Designing a minibinder against an archaeal Toprim domain

The target is a Toprim domain-containing protein from a Hadesarchaea archaeon, and the sequence used may be a single domain of it.

Target sequence: MNRAEVLEEIRGTLQELAQLASDGIMLVVEGRRDVESLERLGIAGRFFTLLNGNRLIESIEVLAREREVIMLVDFDRRGRELLAFCRRHLGARGVRLNVEIWERLRALVGRQVKDIEGLATYLDSGRKP

Starting binder, 63 residues in three helices: SAEERFEEYRQQFPPEDLEAFAAALRAWPARGPHPDPDGDEGAEDDFQELLALIEEELARRRQ

This is the structural model for those sequences.
């Protein structure tokens, strides 16, 4: 897949994410800079930051009220560990974890992009004057 | 490394979070295969290394 095709697929994936967010599905990210980056990408909705100073178990209690959440953690090893944490503990509470957006984005950007902030930068570098 | 991430987690998270992390890492293979499309072939080994470090820390805290 060439670069233009990759960028088009990323933008299509972000359009799907924007629709899910506008439907009221909670977006779970690591920190507030990820929220800012998603907003720059045109994604508006409900955000929850996992690394917010509170215990992770308390975050699970809050998120357990949701029927579904979209996981948008970092694409690195820590992100996968946090994803495993949420999958186990939210799954035990009956919350559906939507990881399809995360998986598609990671597959499209490979190792060049480590997080949502990097994704926003990656898309900016692909813009043509 | 798993050791660097463990040190970060040990300092940031209380024992309840570490116990919950251990439970999640033990359960990861039971959720079925999830291939890493990036070719990060060490991810499963990293989970087991991190799990071992957490369990050792929890055992030490129990004295």
């Amino acid at each position: 897949m060439n670069r233009a095709e990759v960028l088009e697929e990323i933008r299509g994936t972000l359009q799907e994410l924007a629709q899910l967010a506008s439907d009221g599905i909670m977006l779970v990210v690591e920190g507030r800079r990820d929220v800012e980056s998603l907003e720059r990408l045109g994604i508006a909705g409900r955000f929850f930051t996992l690394l917010n100073g509170n215990r992770l178990i308390e975050s699970i209690e809050v998120l357990a009220r949701e029927r579904e959440v979209i996981m948008l953690v970092d694409f690195d090893r820590r992100g996968r560990e946090l994803l495993a944490f949420c999958r186990r503990h939210l799954g035990a509470r009956g919350v559906r974890l939507n990881v399809e957006i995360w998986e598609r984005l990671r597959a499209l950007v490979g190792r060049q992009v480590k997080d949502i902030e990097g994704l926003a930068t990656y898309l900016d570098s692909g813009r043509k004057p | 490394s798993a050791e660097e991430r463990f040190e970060e987690y040990r300092q940031q998270f209380p024992p309840e979070d570490l116990e919950a992390f251990a439970a999640a890492l033990r359960a990861w293979p039971a959720r079925g295969p999830h291939p890493d499309p990036d070719g990060d072939e060490g991810a499963e080994d990293d989970f087991q290394e991190l799990l071992a470090l957490i369990e050792e820390e929890l055992a030490r805290r129990r004295q």

The site centers on a target helix carrying Arg77, Arg78, Arg80, Glu81, Ala84, Phe85, Arg88 and His89. On one flank, Arg55 adjoins the hydrophobic Leu56 and Ile57; on the other are Arg106 and Arg111. All structures and outcomes here are computed, and none has been checked by experiment. Each round changes the binder of the working design, the best so far, and is compared with it.

Round 1 makes P14D and P15D, where the loop enters the binder's second helix, and ranks worse. Pro14 rests against the target's Arg55, and Asp14 keeps that contact while adding a salt bridge. Position 15 has no steady contact either way. The contacts do not explain the decline, though removing adjacent prolines may loosen the turn. The starting binder remains the working design.

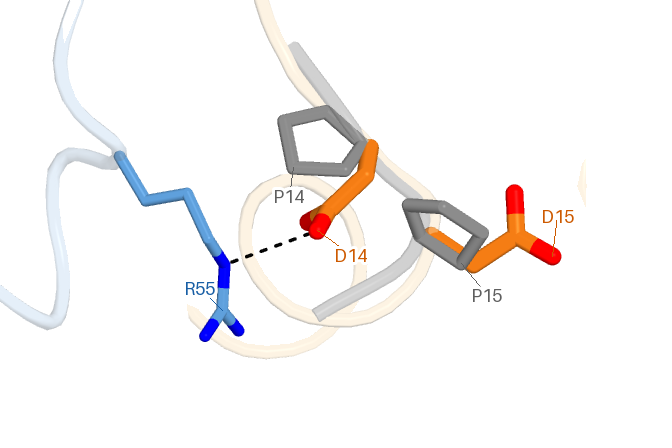
P14D and P15D near the target's Arg55, with old side chains gray, new ones orange and target residues blue. Dashes in these pictures mark polar contacts in a single prediction; the description keeps to bonds found in a majority of the models.

Round 2 combines D38E, in the binder's long loop, with F47N, in its third helix, and is predicted to be very damaging. Asp38 forms a salt bridge with the target's Arg106 and touches Arg111, while Phe47 lies across Arg80, Glu81 and Ala84. The variant cannot be placed reliably. A longer acid may misalign the bridge, and a small amide cannot cover what the ring does.

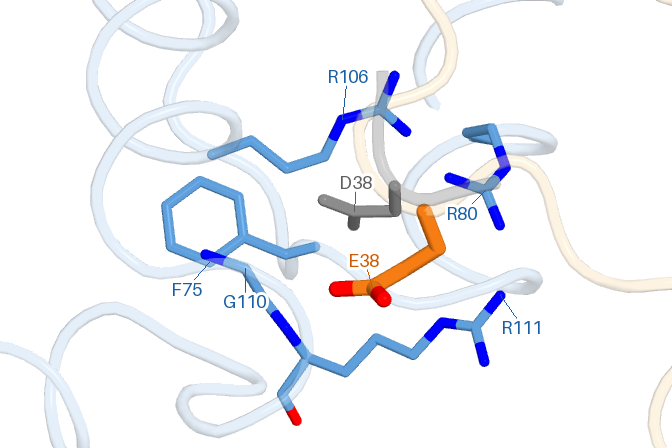
D38E laid onto the earlier pose, with the target's Phe75, Arg80, Arg106, Gly110 and Arg111.

Round 3 tries D38N and F47K and ranks worse. The complex still forms in the model, but neither new residue steadily touches the target. Neutral Asn38 gives up the Arg106 salt bridge, and lysine may be unwelcome beside the target's Arg80. The binder's Leu25 and Trp28 pick up contacts with Glu81 and Arg80 respectively, apparently too little to compensate.

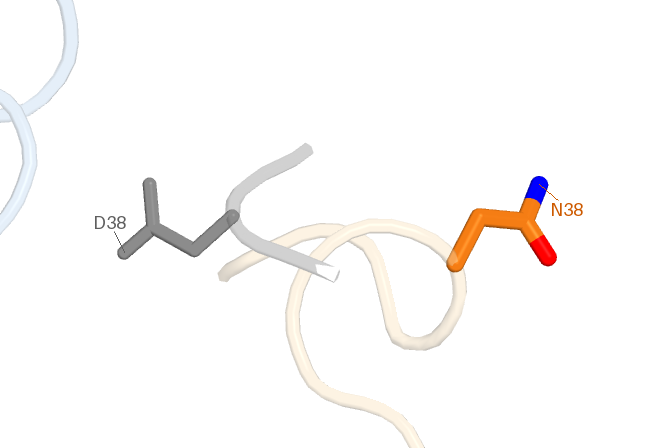
D38N with the old binder laid onto the new pose, and no target residue close enough to draw.

Round 4 brings Y9N in the first helix and F21L in the second, and ranks far worse. The binder's Tyr9 leans on the target's Arg78 and hydrogen-bonds to Glu81; Phe21 touches Leu56, Glu81 and Phe85. With both rings replaced by smaller groups, no dependable binding arrangement emerges, perhaps because the middle of the interface is underfilled.

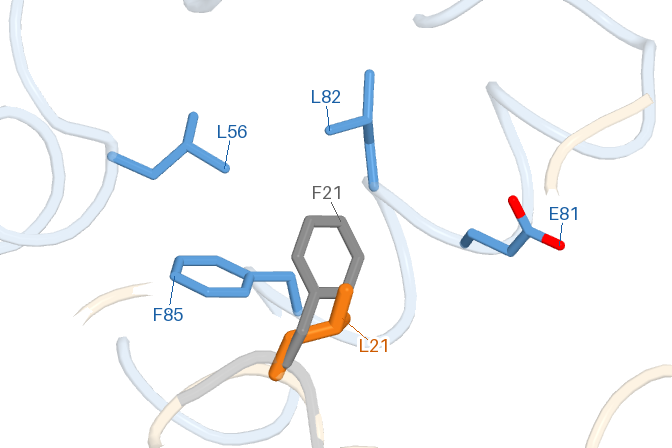
F21L laid onto the earlier pose, among the target's Leu56, Glu81, Leu82 and Phe85.

In round 5, P37T and F47D are predicted to be severely damaging. The binder's Pro37 meets the target's Arg106 and Ala107, and threonine removes its constraint on the loop. Asp47 would put a negative charge where the ring lies against the target's Glu81. Either could explain why the binder's position becomes uncertain.

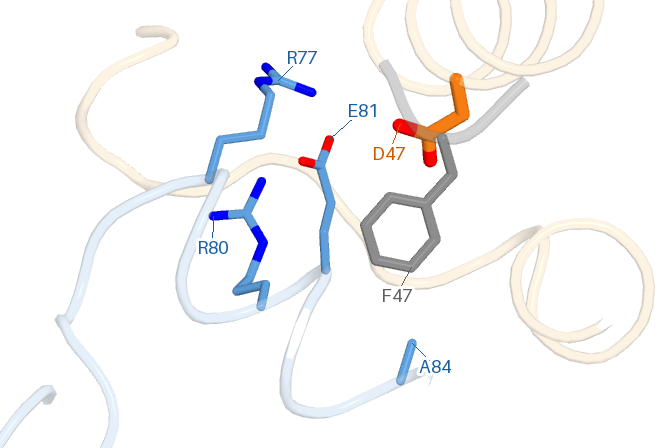
F47D beside the target's Arg77, Arg80, Glu81 and Ala84.

Round 6 pairs P14D with P29D, in the second helix, and is predicted to be strongly advantageous. Asp14 again bridges to the target's Arg55, while position 29 has no steady contact before or after. The binder's Leu25 gains contact with Glu81, and Trp28 with Arg80 and Glu81. Some contacts go, including the binder's Phe21 with Leu56 and His34 with Glu103. Replacing a helical proline may let the second helix settle differently. Since P14D also appears in round 1, its salt bridge alone does not guarantee a gain. Both changes enter the working design.

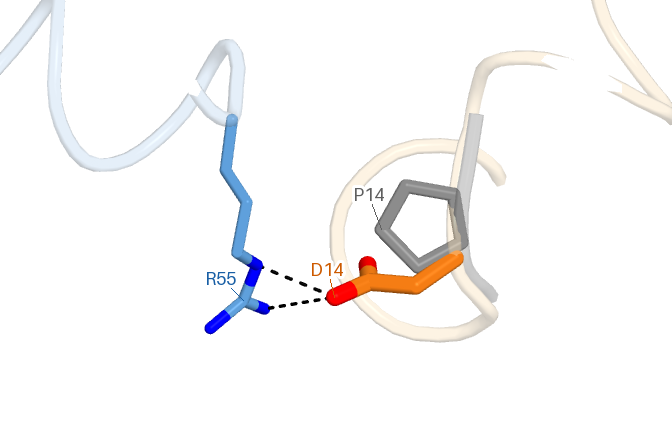
P14D next to the target's Arg55.

Round 7, with R5Q and Y9M in the first helix, ranks much worse. The binder's Arg5 lies along the target's Arg77 and Arg78 and forms a salt bridge with Glu81, despite the nearby like charge of Arg77. Glutamine lacks the charge and methionine lacks the hydroxyl of Tyr9, so both polar links to Glu81 are probably compromised. The model finds no convincing placement.

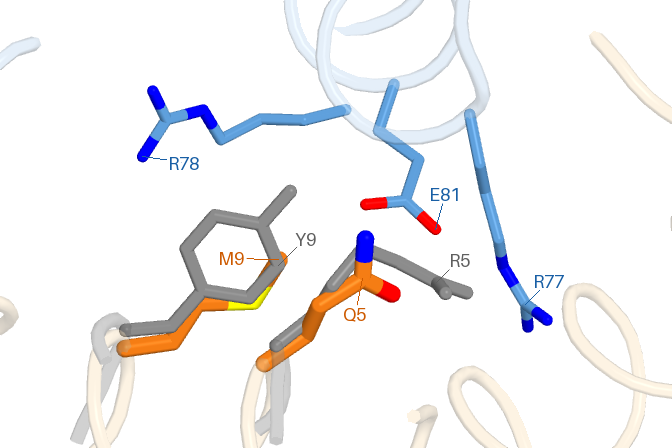
R5Q and Y9M facing the target's Arg77, Arg78 and Glu81.

Round 8 introduces E16Y and D46Y, and the pair is predicted to be highly damaging. The binder's Glu16, in the second helix, pairs with the target's Arg55 and touches Ile57; Asp46, in the third, pairs with Arg77. Tyrosine would ease the like-charge contact between Asp46 and Glu81, but the docking becomes unreliable, plausibly because bulky neutral rings cannot replace the salt bridges.

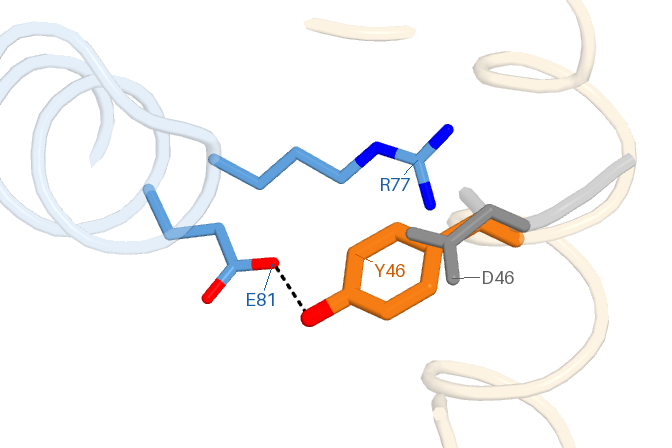
D46Y near the target's Arg77 and Glu81.

Round 9 changes two binder loop residues, F13I and D36N, and ranks far worse. Ile13 still touches the target's Leu56, as Phe13 does. Asp36 only grazes Arg80 and Arg106, and Asn36 has no steady contact. Elsewhere, small gains accompany the loss of contacts from the binder's Asp17 to Arg55 and Trp28 to Glu81. These shifts hardly explain so large a drop; reduced hydrophobic cover or a weaker attraction to the arginines may contribute.

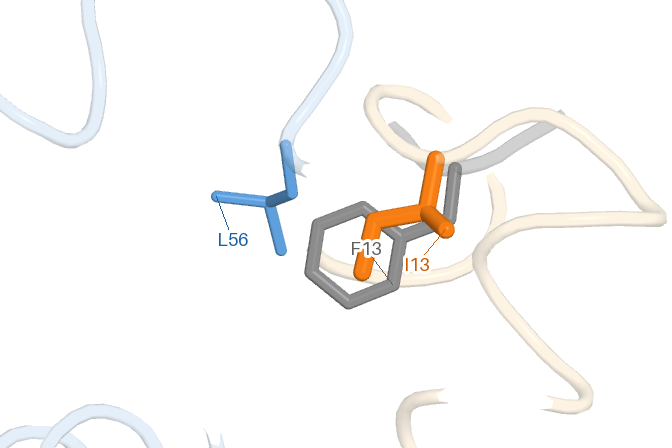
F13I against the target's Leu56.

Round 10 makes Y9S and D17V, which are predicted to do heavy damage. Serine is probably too short to reach the target's Glu81 as Tyr9 does. The binder's Asp17, in the second helix, hydrogen-bonds to the backbone of Leu56 and Ile57, which a valine side chain cannot do. The resulting complex is too uncertain to read contacts from.

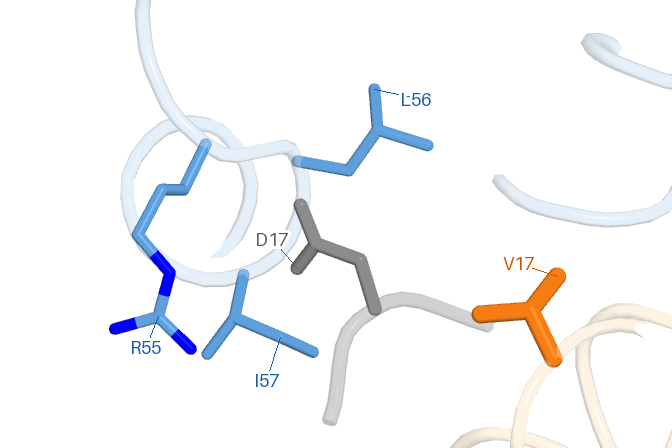
D17V laid onto the earlier pose, by the target's Arg55, Leu56 and Ile57.

In round 11, F21M and W28F rank far worse. On the binder's second helix, Phe21 now meets the target's Glu81 and Phe85, and Trp28 spans Arg80, Glu81 and Ala84. Both replacements stay hydrophobic, yet no trustworthy fit is found, suggesting that ring size and shape matter at one or both positions.

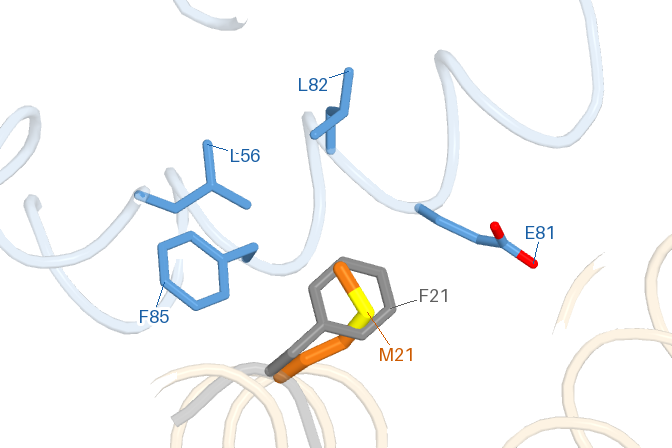
F21M among the target's Leu56, Glu81, Leu82 and Phe85.

Round 12 tests R5S with A43E and is predicted to be very damaging. Serine has neither the reach nor the charge that ties the binder's Arg5 to the target's Glu81. Ala43, in the third helix, only brushes Arg77; glutamate there might pair with it or might crowd it. With the binder's placement unresolved, the effects cannot be separated.

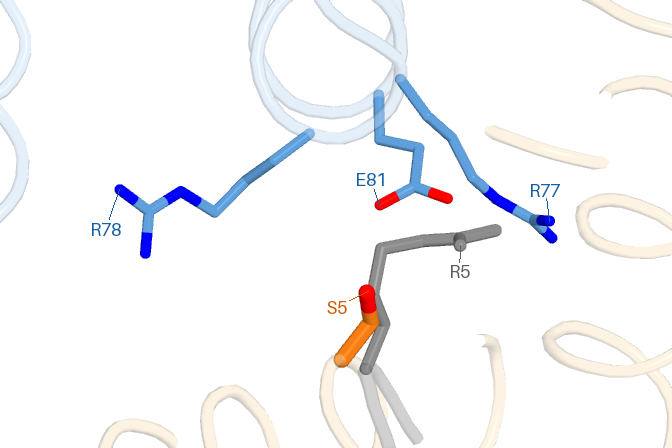
R5S opposite the target's Arg77, Arg78 and Glu81.

Round 13 makes E8D in the first helix and P37H in the long loop, and ranks better. The shorter Asp8 loses the salt bridge from Glu8 to the target's Arg78, and His37 gives up the faint contact of Pro37 with Arg80. The gains lie elsewhere: the binder's Asp40 bridges to Arg80, the Glu41 backbone hydrogen-bonds to Arg77, and Ala27 meets Arg88, although Asp38 slips from Arg111 and Ala20 stops resting on His89. Removing the proline may let the acidic loop sit better, but neither change is tested alone. Both join the working design.

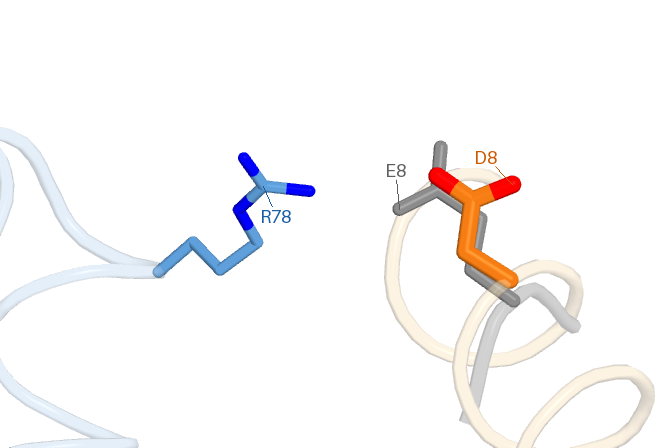
E8D near the target's Arg78.

Round 14 applies R5Y and D38E and ranks much worse. Tyrosine could lie against the target's arginines, but cannot form the salt bridge from the binder's Arg5 to Glu81. Glu38 keeps its charge but may overshoot the geometry with which Asp38 meets Arg106. As in round 2, a variant carrying D38E has no well-defined position on the target.

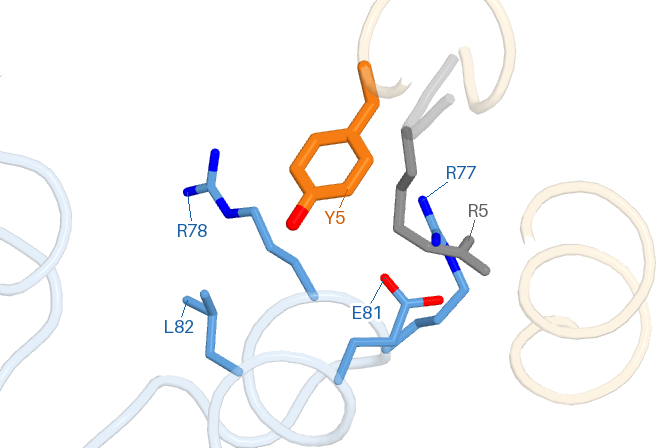
R5Y with the target's Arg77, Arg78, Glu81 and Leu82.

Round 15 brings D8L and G42I, and is predicted to be strongly damaging. Leu8 gains a contact with the target's Arg78 that Asp8 lacks, while Ile42 loses the light touch of Gly42 on Arg77. The binder's Asp36 gains a bridge to Arg80, but Asp38 loses Arg106 altogether and Ala20 leaves Ile57. A branched residue in place of glycine may distort the long loop.

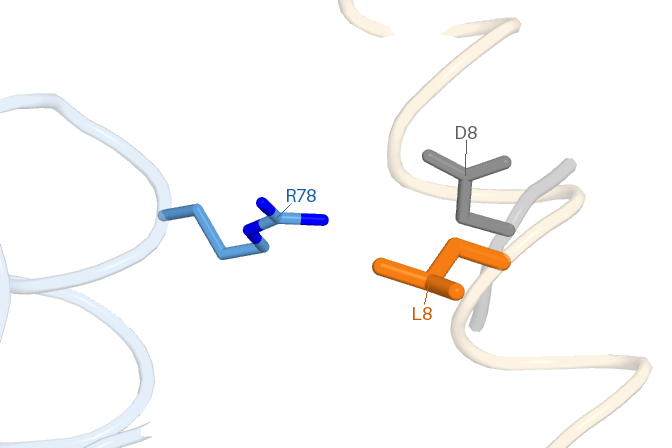
D8L beside the target's Arg78.

In round 16, A27G and D40A rank far worse. Glycine removes the methyl group that the binder's Ala27 sets against the target's Arg88, and may weaken the second helix. Alanine removes the charge with which Asp40, in the loop, bridges to Arg77 and Arg80. Either loss could be why the model cannot settle on a complex.

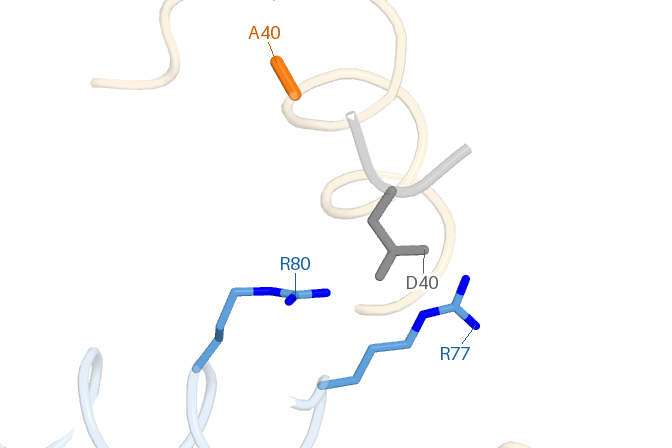
D40A laid onto the earlier pose, near the target's Arg77 and Arg80.

Round 17 pairs R5Y with L25M and is predicted to be severely damaging. The binder's Arg5 and Leu25 both touch the target's Glu81; tyrosine forfeits the salt bridge, and flexible methionine may fit less snugly than leucine. Again the placement is unreliable, as with every replacement of Arg5, though each comes with a second change.

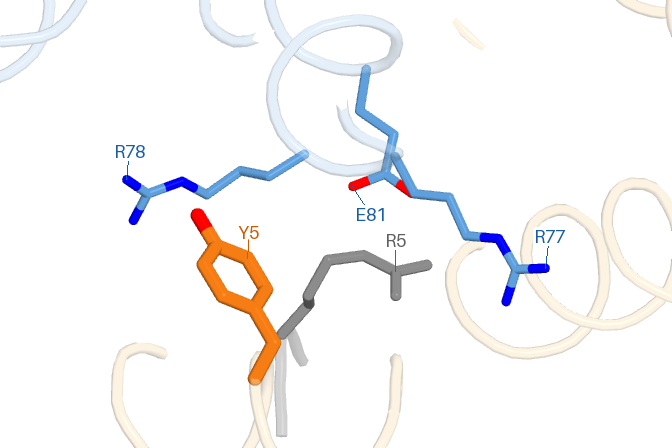
R5Y laid onto the earlier pose, facing the target's Arg77, Arg78 and Glu81.

The best design is the one from round 13, carrying E8D, P14D, P29D and P37H. It ranks far better than the start, with a confidently predicted interface.

Final binder: SAEERFEDYRQQFDPEDLEAFAAALRAWDARGPHPDHDGDEGAEDDFQELLALIEEELARRRQ

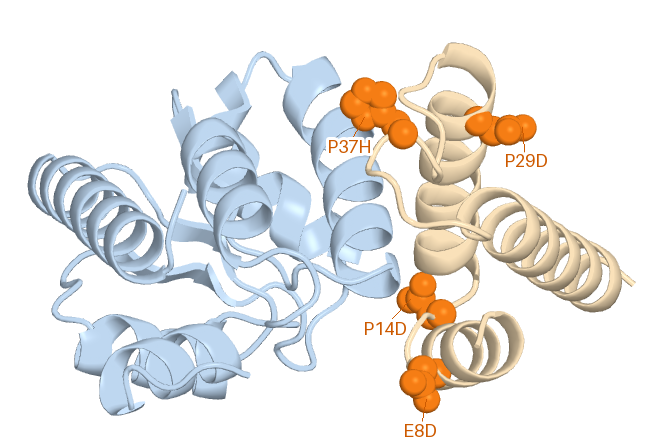
The final complex, target pale blue and binder pale orange, with side chains that differ from the start as orange spheres.

Because all changes come in pairs, the needs of single positions are inferences. At the center, the predictions favor surrounding the target's Glu81 with a positive Arg5, a hydrogen-bonding Tyr9, and the hydrophobic Phe21, Leu25 and Trp28, whose rings also cover Phe85 and Ala84. Alanines at binder positions 20, 24 and 27 fit closely against Ile57, Phe85 and Arg88.

Around that center, they favor acids facing the target's arginines: Asp14 and Glu16 at Arg55, Asp38 at Arg106, Asp40 at Arg77 and Arg80, and Asp46 at Arg77. The binder's Asp17 supplies hydrogen bonds to the backbone of Leu56 and Ile57, with Phe13 covering Leu56. The Glu8 salt bridge appears dispensable, and both gains involve replacing a proline, at 29 or 37, with a residue that makes no steady contact.

The predictions argue against shrinking the aromatic rings, removing the charge at position 5, neutralizing the interface acids, lengthening Asp38 or putting bulk at Gly42. They also favor keeping Pro15 and Phe47, although neither steadily touches the target in the final model. A new contact alone is no evidence of a better design, as rounds 1 and 15 show.